Engineer: What surface does the binder cover on this target, the Artemisia annua protein annotated as an RNA-directed DNA polymerase with a reverse transcriptase zinc-binding domain?

Target, possibly a single domain: MLSIRDMIKGHVIYEIGSGDRISMWYDKWNQHGPLCDIISKRARYEARLDDNLKVSEMIVNRKWVWPDGWEDRFPVLKDLGVPDLTNKEDKVMWLTNNSQTVMFSTKQAWSDLRDVWPSVVWKNVVWFK

Starting minibinder: SLSSSEKLSLAMKIFEIFEAIIDAIEEFEKENPGASSEELKAIEESLNSSFLSFLLAIVKVLD

The two are predicted to dock like this:
Amino acid sequence: MLSIRDMIKGHVIYEIGSGDRISMWYDKWNQHGPLCDIISKRARYEARLDDNLKVSEMIVNRKWVWPDGWEDRFPVLKDLGVPDLTNKEDKVMWLTNNSQTVMFSTKQAWSDLRDVWPSVVWKNVVWFK
Amino acid sequence: SLSSSEKLSLAMKIFEIFEAIIDAIEEFEKENPGASSEELKAIEESLNSSFLSFLLAIVKVLD
Repeated sequence: MLSIRDMIKGHVIYEIGSGDRISMWYDKWNQHGPLCDIISKRARYEARLDDNLKVSEMIVNRKWVWPDGWEDRFPVLKDLGVPDLTNKEDKVMWLTNNSQTVMFSTKQAWSDLRDVWPSVVWKNVVWFK
Repeated sequence: SLSSSEKLSLAMKIFEIFEAIIDAIEEFEKENPGASSEELKAIEESLNSSFLSFLLAIVKVLD
């Protein structure tokens, strides 16, 4: 079921600066979406990776430092380019319905959500009586 | 962990806030025709930034 959380979160994307404030797992910073949807919490725990790990902490010498075997277990990681980390602040951006990454504006977000928002409310009423 | 009724109420409240923010920005522009583009942009950016923070907080609470 599509929830308010999932609908908003699907439009929130991060533009990487330093990578120090972006969750490796829970924030959408790549085209595959949040990595938690692909890599289970158990897999991360077994690899001794912090639940609060930041993107920059997985990059050493401009390369990903994946646990052994992860590229075979999770093939999408092979496609994942290493971002160029800078001294700039990480930015929260909005991914439009047209797949454009823009600065958040209430008008743009409303335009992207308004047609779907009533449908989400309707489904919640019907499905939950 | 919200009930179905509470989730519906929250969704409608967020909907109303979207409309209120948009109306506030438009009303400010209408009431301040002499305002510089820098002043208008600062107000708009402040409202947008605050609302974005609110939405992100909602996402976390509903997690």

Analyst: A largely nonpolar one, spanned by two binder helices. The first lies along the target's Thr106, Trp110 and Trp117. The second crosses its Phe104, Val92, Val12 and Ile8, and the binder's tail reaches Arg5. All structures and outcomes here are computed, and none is measured experimentally.

Engineer: What happens with L10Y in the first helix, plus N48W and L52I in the second?

Analyst: The modelled interaction gets much weaker, and the mutant cannot be placed reliably. In the starting binder, Leu10 grazes the target's Ile4, Leu52 rests against Val92 and Phe104, and Asn48 hydrogen-bonds to Thr106, including its backbone. Bulky tryptophan is unlikely to reproduce those bonds, though any of the replacements could be responsible.

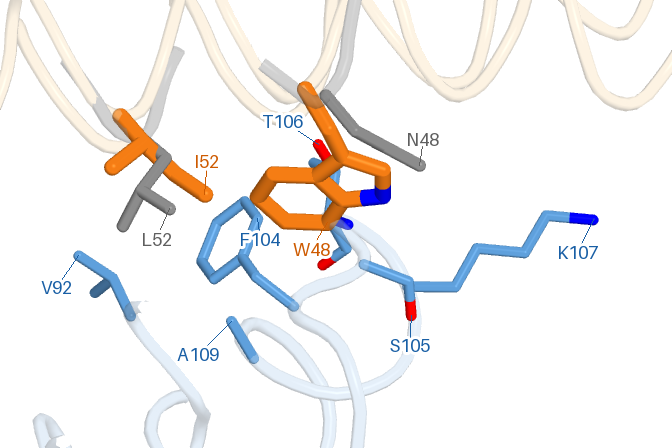
N48W and L52I near the target's Val92, Phe104 and Thr106, with old side chains gray, new ones orange and target residues blue. The close-ups each come from a single predicted structure, whose polar contacts are dashed; only those that persist from model to model count as bonds in the text.

Engineer: And I22F, in the first helix?

Analyst: It scores far below the starting design, still the best so far. The binder's Ile22 nestles among the target's Thr106, Lys107 and Trp110. Phenylalanine leaves the binding mode uncertain, perhaps because a rigid ring overfills that space.

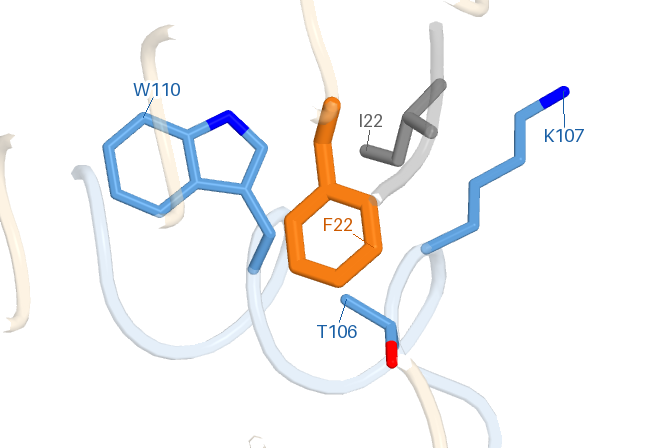
I22F beside the target's Thr106, Lys107 and Trp110.

Engineer: How does L56F fare in the second helix?

Analyst: It is predicted to be strongly deleterious. The binder's Leu56 covers the target's strand residues Val12 and Val92. No dependable complex emerges with phenylalanine, which suggests that shape matters here as well as hydrophobicity.

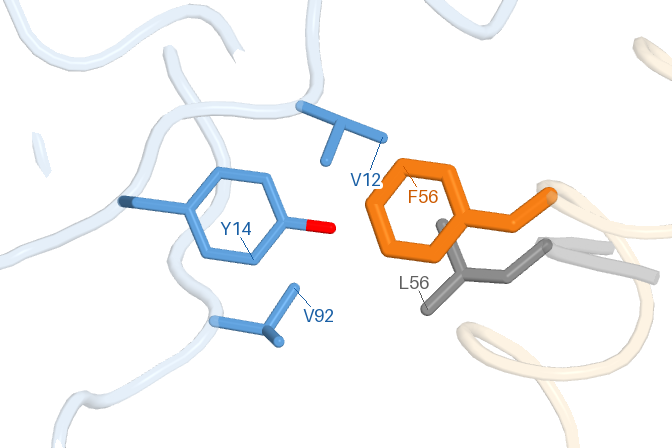
L56F overlaid on the earlier pose, near the target's Val12, Tyr14 and Val92.

Engineer: What about I17N, in the first helix?

Analyst: That comes out behind in the prediction. Neither side chain makes lasting contact with the target, yet the backbone hydrogen bond from the binder's Ala11 to the target's Trp117 disappears. Asparagine is a poor helix former, so the effect may travel through the binder's own structure.

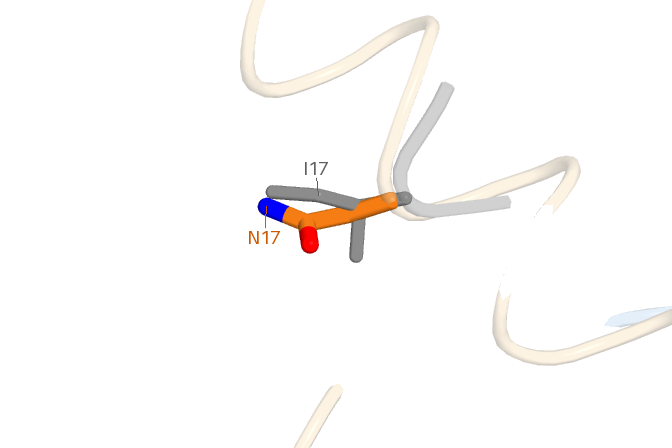
I17N, with no target residue near enough to be drawn.

Engineer: What does V59K do, late in the second helix?

Analyst: It makes the modelled interaction much weaker, with no trustworthy placement. The binder's Val59 sits against the target's Ile8 and Lys9. Lysine would probably bring a long, positive side chain into a snug site close to the already positive Lys9 and Arg5.

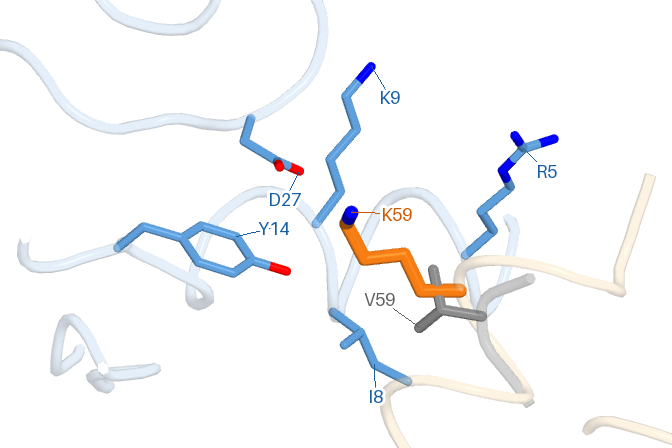
V59K among the target's Arg5, Ile8 and Lys9.

Engineer: Suppose F18T, E26A and F51Y come together?

Analyst: The mutant falls far behind in the prediction, and its position is unresolved. The binder's Phe18 spans the target's Thr106, Ala109, Trp110 and Leu113, a hollow that threonine seems too small to fill. Phe51, which meets Phe104 and Thr106, gains a hydroxyl, while Glu26 has no regular partner. Their effects cannot be separated.

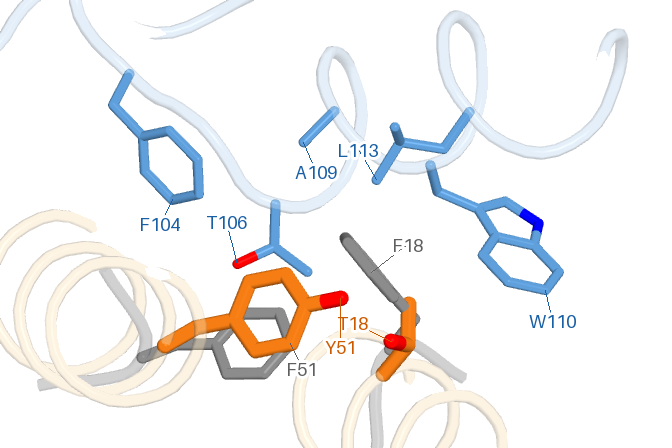
F18T and F51Y near the target's Phe104, Thr106, Trp110 and Leu113.

Engineer: How about I21V, L55A and V59L?

Analyst: Together they score far below the best design so far. The binder's Ile21 touches the target's Thr106, Leu55 covers Ile8 and Phe104, and Val59 meets Ile8 and Lys9. Shrinking the first two and enlarging the third may spoil the fit, but there is no credible structure to confirm that.

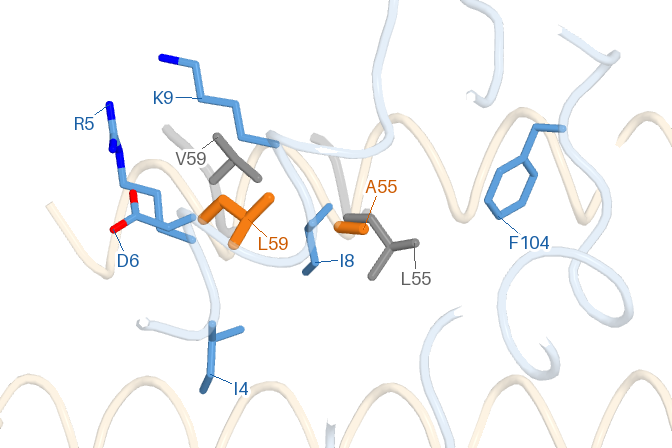
V59L and L55A overlaid on the earlier pose, by the target's Ile8, Lys9 and Phe104.

Engineer: And S4G with F51W and V59A?

Analyst: The combination is predicted to be highly deleterious, with no settled binding mode. The binder's Ser4 has no lasting target contact. Tryptophan at 51 could crowd the target's Phe104 and Thr106, and alanine at 59 could uncover Ile8, though neither is tested alone.

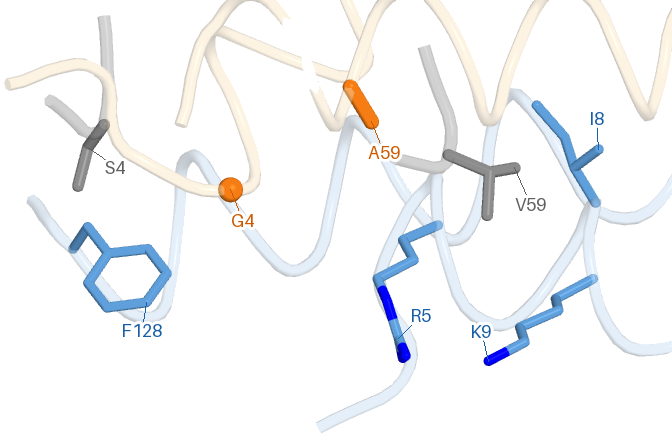
V59A and S4G overlaid on the earlier pose, with the target's Arg5, Ile8, Lys9 and Phe128.

Engineer: What comes of F15K, in the first helix?

Analyst: The modelled interaction gets much stronger, making this the best design so far. The binder's Phe15 touches the target's Trp110, Trp117 and Pro118, whereas Lys15 keeps only Trp110, so the contacts alone don't explain the gain. Possibly lysine lays its carbon chain along the indole with its charge in water, leaving room for the binder's Ala11, which now reaches Pro118.

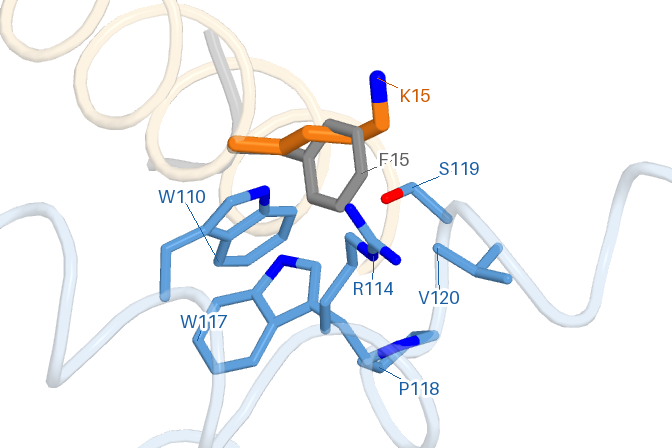
F15K beside the target's Trp110, Trp117 and Pro118.

Engineer: With Lys15 carried forward, what does L8I do?

Analyst: It is predicted to be neutral and is not kept. The binder's Leu8 now touches the target's Trp122, and isoleucine touches Val121 instead. One nonpolar contact at the rim appears to stand in for another.

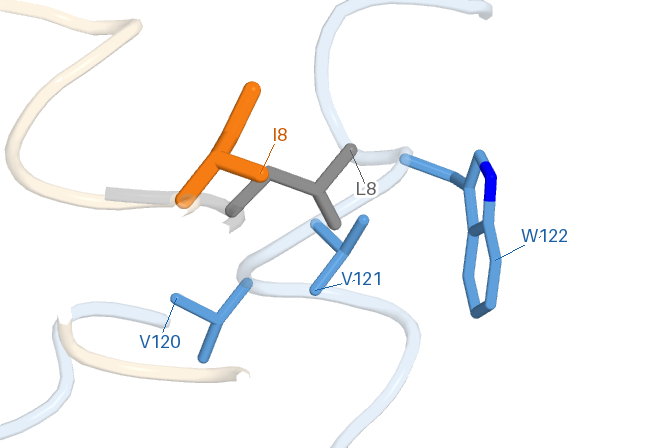
L8I near the target's Val120, Val121 and Trp122.

Engineer: And A11E, a turn further along?

Analyst: It scores far below the best design so far. The binder's Ala11 tucks against the target's Ile4, Trp117 and Pro118, with a backbone hydrogen bond to Trp117. Glutamate retains only Ile4, and the binder's Leu10 and Leu62 lose their hold on that residue. The niche looks too tight and nonpolar for a carboxylate.

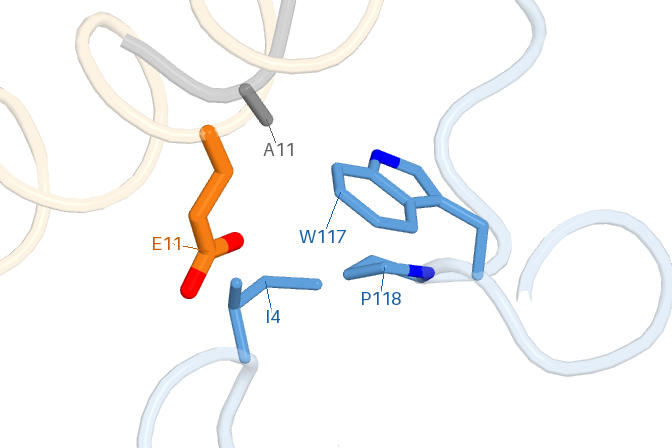
A11E with the target's Ile4, Trp117 and Pro118.

Engineer: What if the first helix takes F18T, I21Q and I22N?

Analyst: The modelled interaction becomes far weaker, and the mutant has no reliable orientation. All three original side chains meet the target's Thr106, and Phe18 and Ile22 also meet Trp110. Making them polar presumably dismantles one continuous hydrophobic patch.

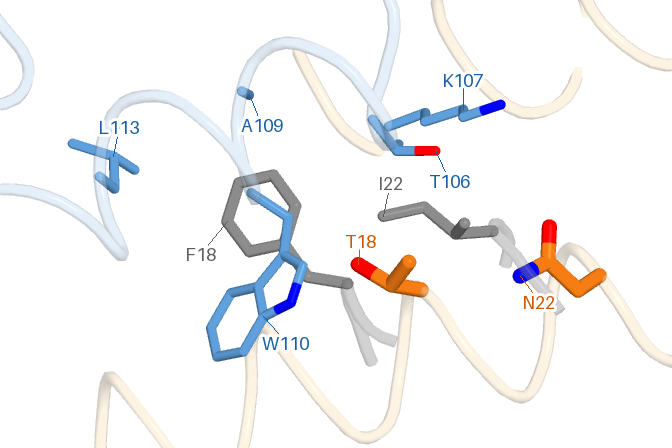
F18T and I22N by the target's Thr106, Lys107, Trp110 and Leu113.

Engineer: How does L10F compare?

Analyst: It comes out level in the prediction, so leucine stays. The binder's Leu10 now rests on the target's Ile4, which phenylalanine only brushes. Elsewhere, the binder's Val59 gains a backbone hydrogen bond to Arg5, while Phe51 loses Phe104. Such shifts may cancel out.

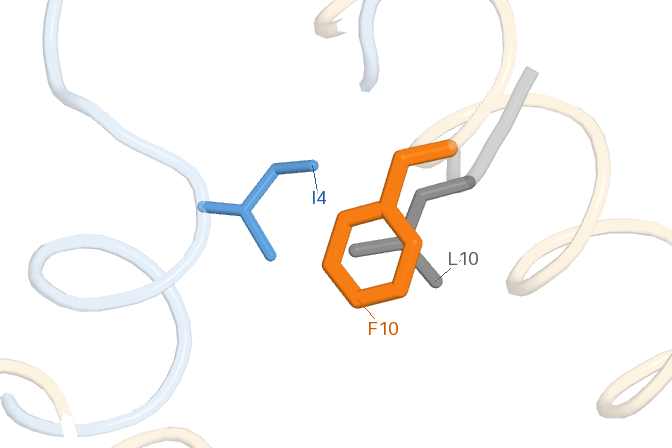
L10F next to the target's Ile4.

Engineer: What about I14L, I21T and N48E?

Analyst: That mutant scores far below the best design so far. The binder's Leu14 still meets the target's Trp117, and Thr21 still meets Thr106. Glu48 keeps the hydrogen bonds to Thr106 but loses Phe104. With so much preserved, the contacts explain little, although a partly buried charge at 48 could be costly.

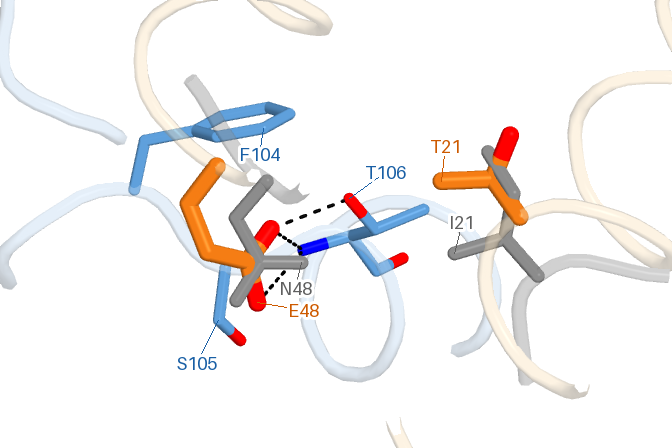
N48E and I21T near the target's Phe104, Ser105 and Thr106.

Engineer: And I22W, L52Y and D63W?

Analyst: They are predicted to be severely deleterious as a set, leaving no convincing complex. Large rings replace the binder's Ile22, beside the target's Trp110, and Leu52, beside Val92 and Phe104. Tryptophan also cannot make Asp63's salt bridge to Arg5. Crowding, lost charge pairing or both could contribute.

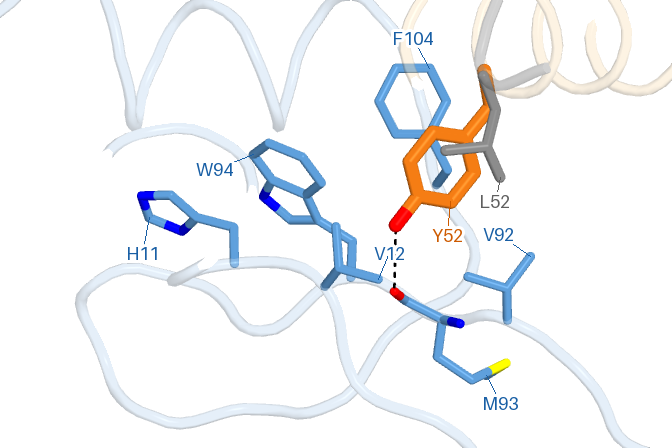
L52Y by the target's Val12, Val92 and Phe104.

Engineer: How do K15L, L52F and L62N fare?

Analyst: The modelled interaction gets weaker. The binder's Leu15 adds the target's Trp117 to its Trp110 contact, and Phe52 adds Met93 to Val92 and Phe104. However, Asn62 gives up leucine's contacts with Ile4 and Arg5, and Ala11 loses its backbone hydrogen bond to Trp117. Those losses may outweigh the extra packing.

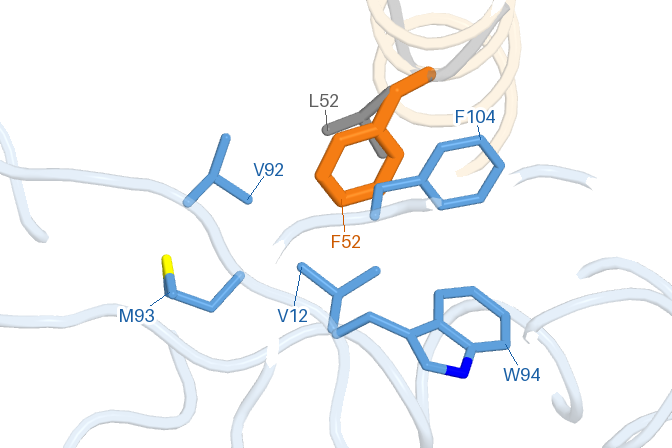
L52F near the target's Val92, Met93 and Phe104.

Engineer: What happens with A11V, M12E and L52T?

Analyst: The mutant comes out far behind in the prediction, with its placement in doubt. Branched valine may crowd the binder's Ala11 niche by the target's Trp117. Glutamate replaces Met12, which touches Ser119, and threonine offers Val92 and Phe104 less nonpolar surface than Leu52. No single cause is isolated.

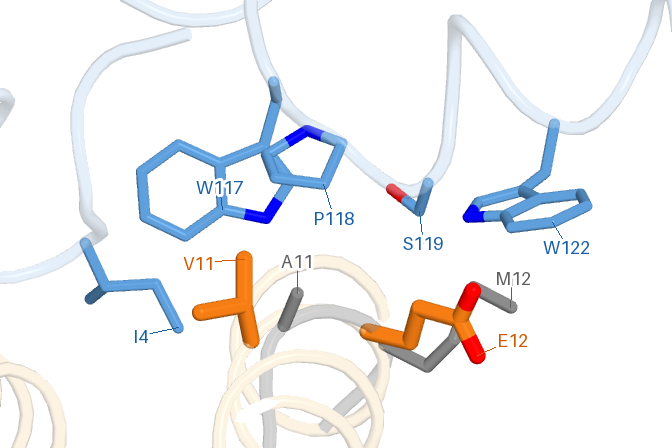
A11V and M12E overlaid on the earlier pose, near the target's Ile4, Trp117 and Ser119.

Engineer: And M12K, L47Y and L62Q?

Analyst: This set is predicted to be beneficial and joins Lys15 in the best design so far. The binder's Lys12 drops methionine's contact with the target's Ser119, position 47 stays off the interface, and Gln62 keeps Arg5 but releases Ile4. Although Phe51 loses Phe104, new salt bridges link the binder's Lys60 to the target's Asp27 and its Asp63 to Lys9, and Val59 gains a backbone hydrogen bond to Arg5. A better seated tail may be the reason, but no one replacement can take the credit.

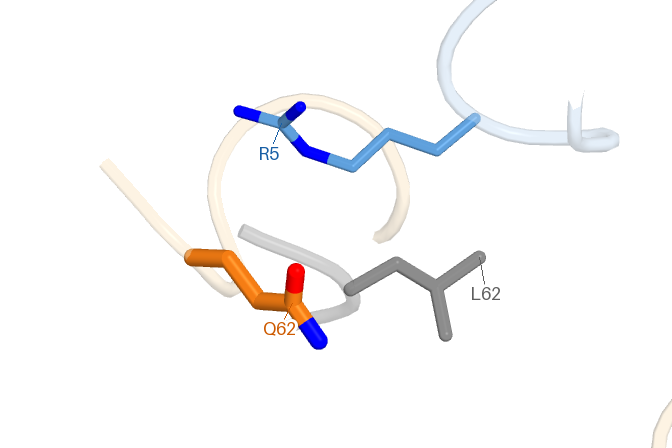
L62Q beside the target's Arg5, with the old binder overlaid on the new pose.

Engineer: What does I21M do on that background?

Analyst: It makes the modelled interaction much weaker. Methionine still touches the target's Thr106, as Ile21 does, but the binder shifts. Its Ile22 loses Thr106, Ala11 loses Pro118, and Lys15 trades Trp110 for Trp117. New contacts from its Glu44 to Lys107 apparently don't compensate. Isoleucine's shape may help seat the whole helix.

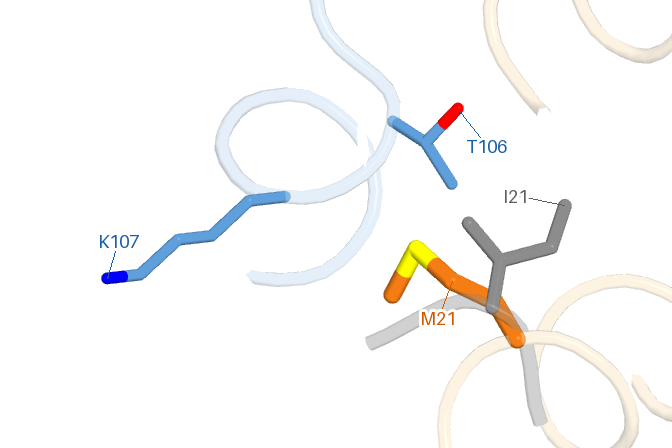
I21M by the target's Thr106 and Lys107.

Engineer: Which design is best overall?

Analyst: The one carrying M12K, F15K, L47Y and L62Q. It scores far above the start, with a confidently predicted interface.

Its sequence: SLSSSEKLSLAKKIKEIFEAIIDAIEEFEKENPGASSEELKAIEESYNSSFLSFLLAIVKVQD

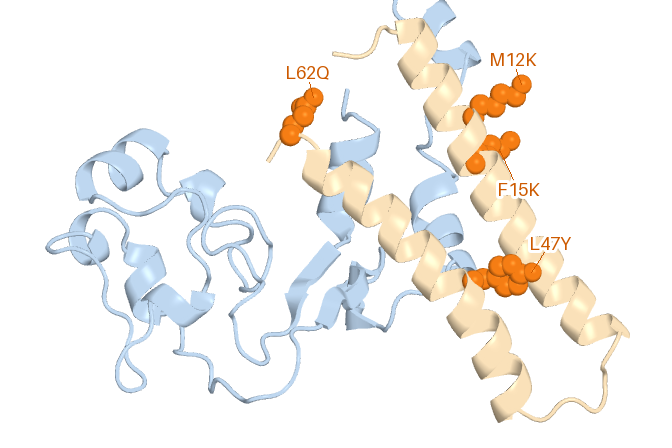
The final complex, with the target pale blue, the binder pale orange and the changed side chains as orange spheres.

Engineer: So what does this target want from a binder?

Analyst: The predictions favor a closely fitted nonpolar core with polar edges. On the binder's first helix, that means small Ala11 with its backbone bond to the target's Trp117, Ile14 nearby, and lysine rather than phenylalanine at 15 beside Trp110. Aromatic Phe18 and branched Ile21 and Ile22 cover the patch around Thr106 and Trp110.

On the second helix, they favor neutral Asn48 hydrogen-bonding to Thr106, Phe51 beside it, leucines at 52, 55 and 56 over the target's Phe104, Val92, Ile8 and Val12, and compact Val59. The evidence for 14, 18, 48, 51, 52 and 55 comes only from combined replacements. At the binder's end, Lys60 pairs with the target's Asp27, and Asp63 with Arg5 and Lys9.

Binder positions 8 and 10 tolerate the nonpolar swaps tried. The predictions argue against phenylalanine at 22 or 56, glutamate at 11, lysine at 59, methionine at 21, and asparagine at 17, even though that position lies off the interface.